Researcher: The target is antibiotic biosynthesis monooxygenase from Alphaproteobacteria: MANAESRSPVNKALFVRLRAKPGKEADVEAFLRDGLAAVMEEPDTTTWYALRFGHDDFAIFDTFPGDAGRLAHLAGKVGRALVAKTPELLDGLPKIEDAQVLAYKLTDQSGEVRD

The starting minibinder is: MFEKIEKFKEKYMKEIKKIVKDEKTRKIFKKMLESEDIDLLMVALIVLAEKKLGEKGAEEIRKELKAEMLEYLKKKANQ

Predicted starting complex, target first:
Amino acid sequence: MANAESRSPVNKALFVRLRAKPGKEADVEAFLRDGLAAVMEEPDTTTWYALRFGHDDFAIFDTFPGDAGRLAHLAGKVGRALVAKTPELLDGLPKIEDAQVLAYKLTDQSGEVRD
Amino acid sequence: MFEKIEKFKEKYMKEIKKIVKDEKTRKIFKKMLESEDIDLLMVALIVLAEKKLGEKGAEEIRKELKAEMLEYLKKKANQ
């Protein structure tokens, strides 16, 4: 049997931009690295990337099969912790963008990148 | 239309001095509640409910706002 209505596991996305306060860059990186454990418990967050673009410029990019998974992640432990720590860690507010994934490629692996 | 989101926004704006004692932190949460970013607004409401009532408060608001948030996300995806 094939379920003709199977959806792509990578379909909807969030892109969240973060600017660290001066002197909080290492704390933001640690927060993002620590977030992986909580995300591994989220069955509807199908990919998750914590990104650093430069000294104080970070982002999270993640994907979901649908809106329900995206909402569950946004309102989940990592999303709540990020918003709760915004006054301490971030310069300004997180910028949250909802997106539709148009195309993707995965090797079906996960892991943390360290020096 | 986001009637429940606006209801909780008004409630927590009135109560914010009780929930968040630190003035600098309070100002930032007020900015979140005044944000045009509905995603950020929704998460801020959940965090404030959690600060006030713990996990039970966060769960209550998530349940109350679920339908409006799903509708918002569906409409935003079609823009």

Modeller: All structures and effects on binding here are computed predictions, with no measurement behind them.

Researcher: Binder T25, in helix 2, rests against target P87. What does T25L do?

Modeller: Predicted affinity falls sharply, and the mutant has no reliable bound pose. Leucine may be too bulky for the space beside the proline ring.

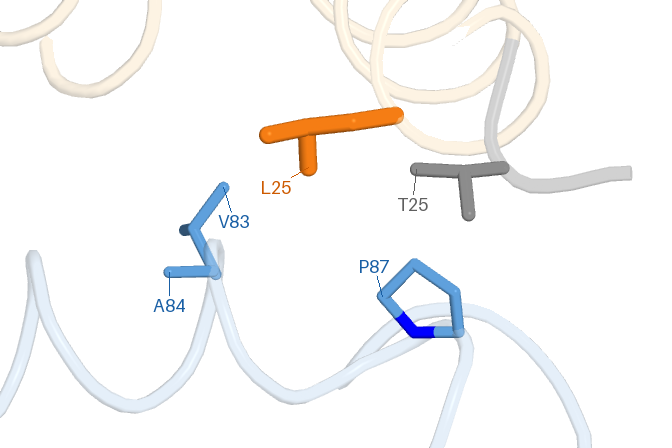
T25L is shown near target V83, A84 and P87, with the old side chain gray, the new one orange and target residues blue. In every panel, a dashed line is a polar contact in that particular model; only those that persist from model to model count as bonds in the text.

Researcher: What about L40R? That helix 3 leucine sits against target L93 and I96.

Modeller: The mutant ranks far lower and cannot be placed on the target with confidence. Burying a charge against two hydrophobic side chains is probably too costly.

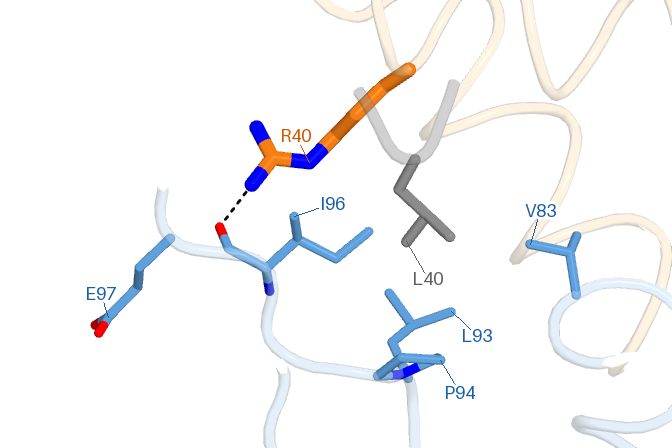
L40R is shown with target V83, L93 and I96.

Researcher: In helix 4, A58 grazes target R80 and K74 grazes target D67. How does A58Y/K74M fare?

Modeller: It is predicted to bind worse. The tyrosine lies against R80, but binder V43 loses that arginine, and binder M42 loses target L74 and A75. The ring may displace helix 3, though the two mutations cannot be judged separately.

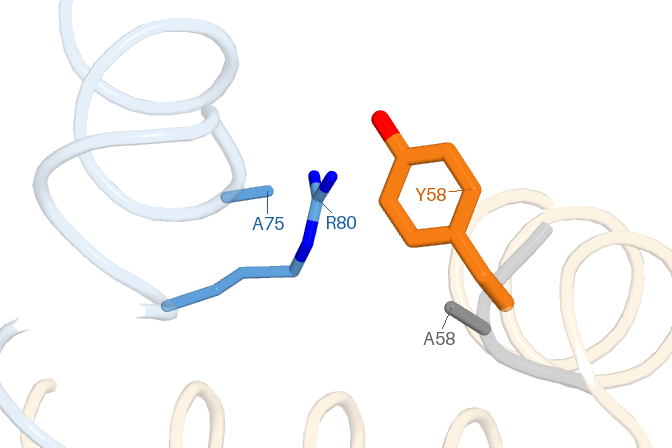
A58Y is shown beside target A75 and R80.

Researcher: And Y12L/L73A? Y12 in helix 1 has no lasting target contact, while L73 in helix 4 meets target D67.

Modeller: Predicted affinity is lower. The alanine still reaches D67 and binder L70 gains target A68, but binder M42 loses target A75. Either a smaller contact surface or altered packing within the binder could be responsible.

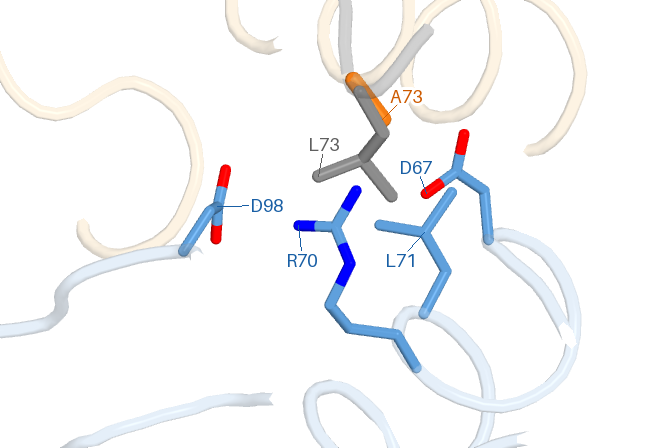
L73A is shown with target D67, R70 and L71.

Researcher: E50 in helix 3 only brushes target R80. What happens with E50K?

Modeller: The predicted effect is strongly negative, with no convincing docked arrangement. Reversing the charge next to an arginine probably turns attraction into repulsion.

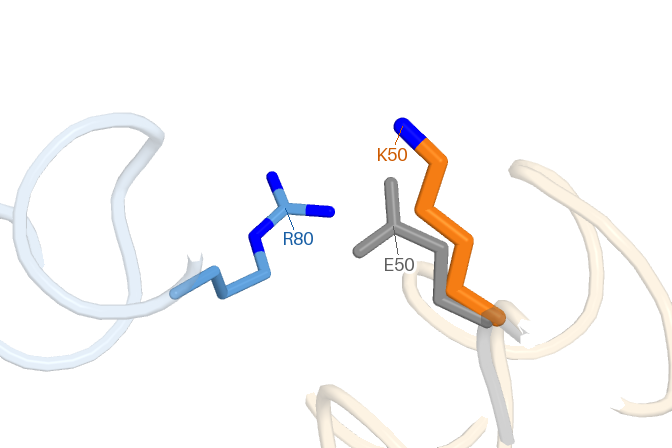
E50K is laid onto the earlier design's pose beside target R80.

Researcher: I28 in helix 2 leans on target P87. What does I28T give?

Modeller: Predicted affinity rises, so this mutant replaces the starting sequence as the working design. Threonine keeps the P87 contact, while binder V43 loses target R80. These contacts do not explain the gain.

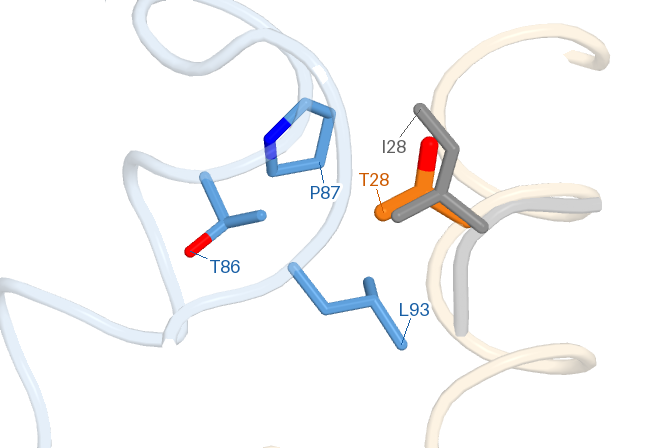
I28T is shown near target T86, P87 and L93.

Researcher: How about K24D/M42V? K24 in helix 2 makes no stable target contact, and M42 in helix 3 touches target L71 and L74.

Modeller: It ranks about the same and is not carried forward. Valine has no lasting contact with the target, but binder I46 gains target A75 and binder E50 forms a salt bridge with target R80. The gains may offset the loss.

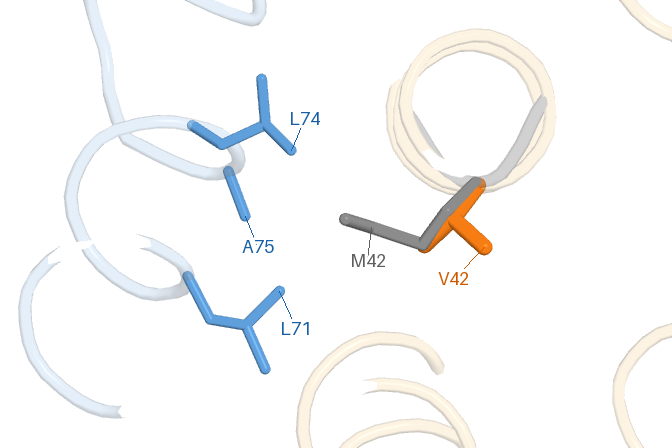
M42V is shown with target L71, L74 and A75.

Researcher: What does A58E do, given that this binder alanine only skims target R80?

Modeller: The mutant ranks lower than the working design. Glutamate lies along R80 and forms a salt bridge with it, and binder E50 pairs with R80 too, so the contacts alone do not explain the drop. Perhaps a larger side chain at 58 crowds this site, as tyrosine may have done.

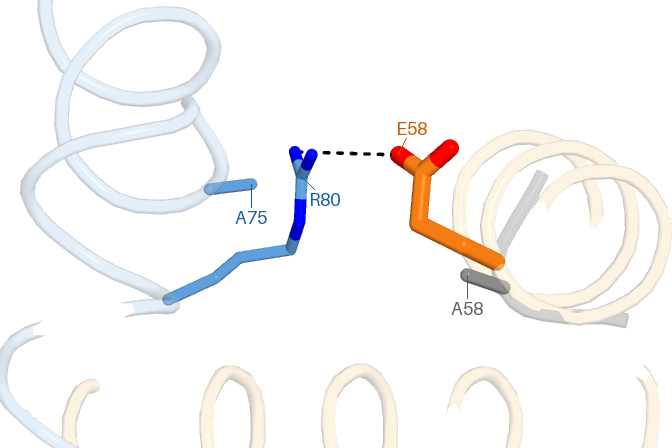
A58E is shown beside target A75 and R80.

Researcher: In the working design, F29 of helix 2 contacts target V83. What follows from F29L?

Modeller: Predicted affinity is much lower. Leucine hardly reaches V83, and binder V47 loses target A84. Binder K24 gains packing and a hydrogen bond to the backbone of target P87, and binder T28 gains target T86, apparently without compensating. The aromatic ring probably fills space that leucine cannot.

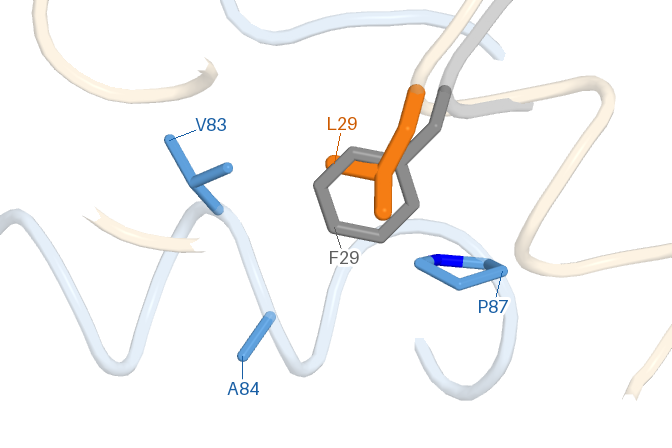
F29L is shown near target V83, A84 and P87.

Researcher: D37, in a binder loop, hydrogen-bonds to the backbone of target I96. What about D37L?

Modeller: It is predicted to bind far worse, and no trustworthy pose emerges. A leucine side chain cannot make that hydrogen bond, which likely anchors the loop to the target strand.

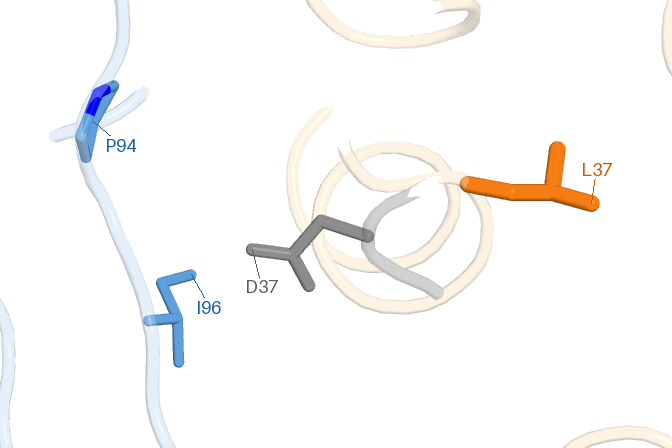
D37L is laid onto the earlier design's pose near target P94 and I96.

Researcher: Binder D39 touches target L74 and I96, close to the like charge of D98. Binder E55 forms a salt bridge with target R80. How does D39A/E55D compare?

Modeller: Predicted affinity falls steeply. Alanine keeps both hydrophobic contacts and binder K76 gains target D98, but the shorter aspartate at 55 no longer holds R80. The lost salt bridge is a plausible cause, although neither mutation appears alone.

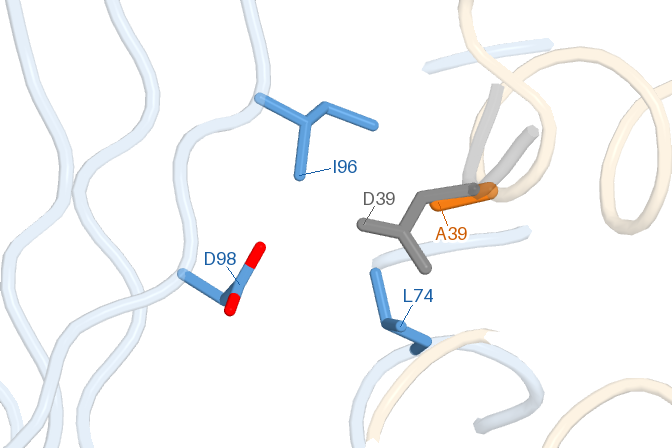
D39A is shown with target L74, I96 and D98.

Researcher: And K24R, where the binder's lysine has no consistent partner on the target?

Modeller: Predicted affinity is essentially unchanged, so lysine stays. Arginine comes near the like charge of target K21 and gains no favorable contact.

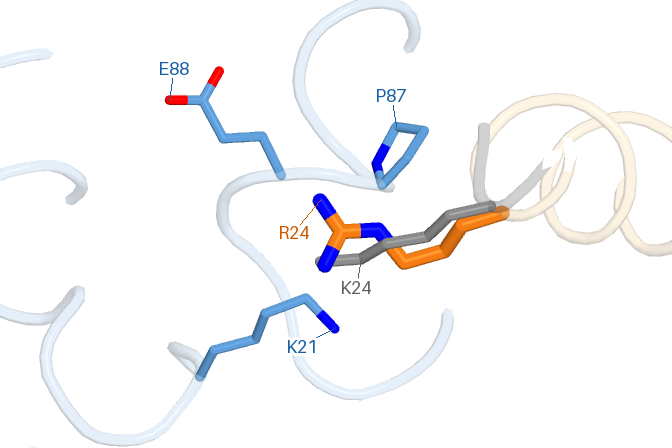
K24R is shown near target K21, P87 and E88.

Researcher: Binder T25 still rests on target P87. What does T25S do?

Modeller: The predicted effect is positive, and T25S joins I28T in the working design. Serine keeps the P87 contact with one methyl group fewer. Together with the leucine result, that suggests a tight spot suited to a small side chain.

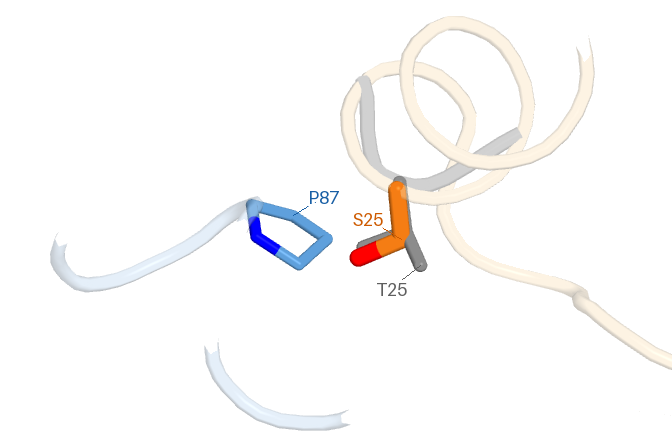
T25S is shown beside target P87.

Researcher: What about D39E/K66I? Binder D39 lies against target L74 and I96, near D98, and K66 in helix 4 just grazes target L71.

Modeller: This mutant ranks higher, and both mutations are kept. Glutamate reaches target R70 for a salt bridge, retaining L74 and remaining near D98, while isoleucine settles against target A75. Binder E50, L70 and L73 gain target R80, A68 and L71, respectively. Binder M42 loses L71 and L74, and binder R62 loses A75. Either the new charge pair or the hydrophobic packing could account for the gain.

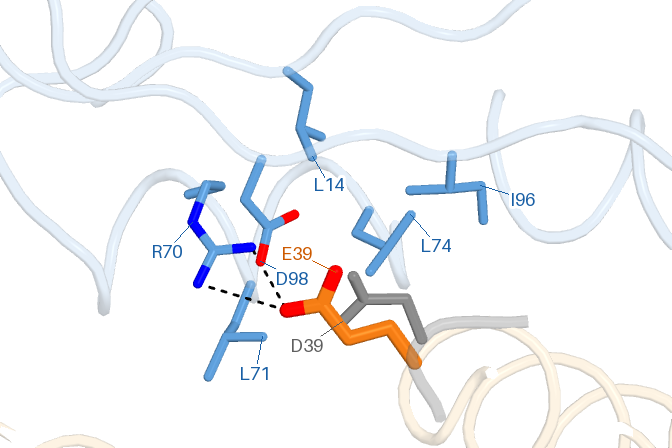
D39E is shown with target R70, L74, I96 and D98.

Researcher: Binder T28 touches target P87, and I46 in helix 3 touches target R80. How does T28L/I46P fare?

Modeller: It is predicted to bind much worse. Leucine contacts target T86 and P87, and proline still meets R80. Despite some new contacts along helix 3, binder L40 loses target L93, and R80 loses its packing with binder E50 and its salt bridge with binder E55. Proline lacks a backbone amide hydrogen and may distort the helix, but its effect cannot be separated from that of T28L.

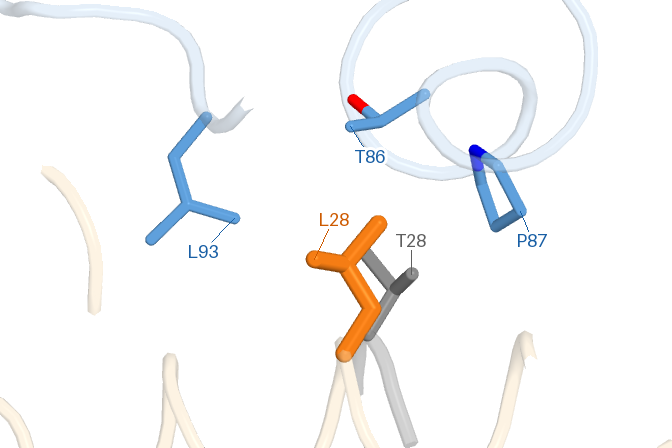
T28L is shown near target T86, P87 and L93.

Researcher: Binder E39 pairs with target R70 and touches L74. What happens on reverting it with E39D?

Modeller: Predicted affinity stays about level, and the working design keeps glutamate. Aspartate gives up R70 but regains target I96, while binder M42 recovers L74 and binder L73 loses target L71. The salt bridge therefore seems dispensable, which points to K66I as the main source of the earlier paired gain.

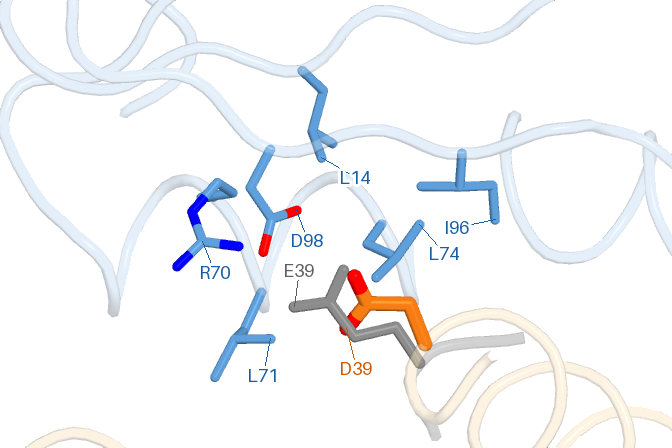
E39D is shown with target R70, L74, I96 and D98.

Researcher: Which design is best overall?

Modeller: The one carrying T25S/I28T/D39E/K66I, which ranks far higher than the start and has a confidently predicted interface: MFEKIEKFKEKYMKEIKKIVKDEKSRKTFKKMLESEDIELLMVALIVLAEKKLGEKGAEEIRKELIAEMLEYLKKKANQ

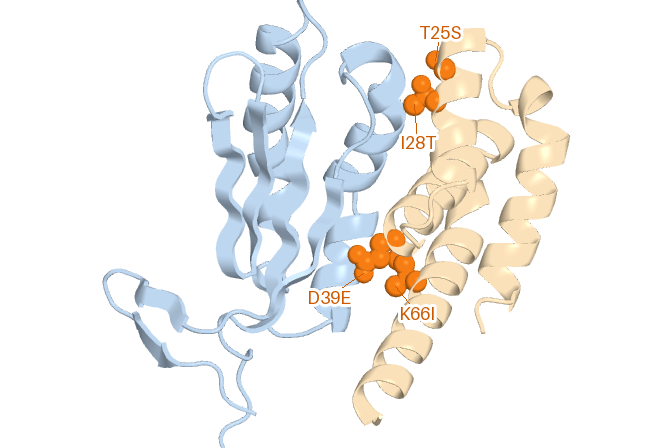
The final complex is shown with the target pale blue, the binder pale orange and the side chains that differ from the start as orange spheres.

Researcher: What does this target want from a binder?

Modeller: Around target P87, the predictions favor small polar side chains, serine at binder position 25 and threonine at 28, beside an aromatic F29. They favor a hydrophobic center, with binder L40 on target L93 and I96. Binder M32, V43 and V47 also cover the surface around target V83, though no mutant probes them. Along helix 4, the favored design sets nonpolar I66 against target A75, and M69, L70 and L73 around target L71.

The favored polar anchors are binder D37, for the backbone of target I96, and glutamates at 50 and probably 55, for target R80. Either acid serves at 39, and 24 appears tolerant.

The predictions argue against bulk at binder position 25, a positive charge at 40 or 50, and leucine at 29 or 37. Alanine is preferred at 58, even over a glutamate that adds a salt bridge. Proline at 46 and shorter side chains at 55 or 73 also look risky, though that evidence comes only from paired mutations.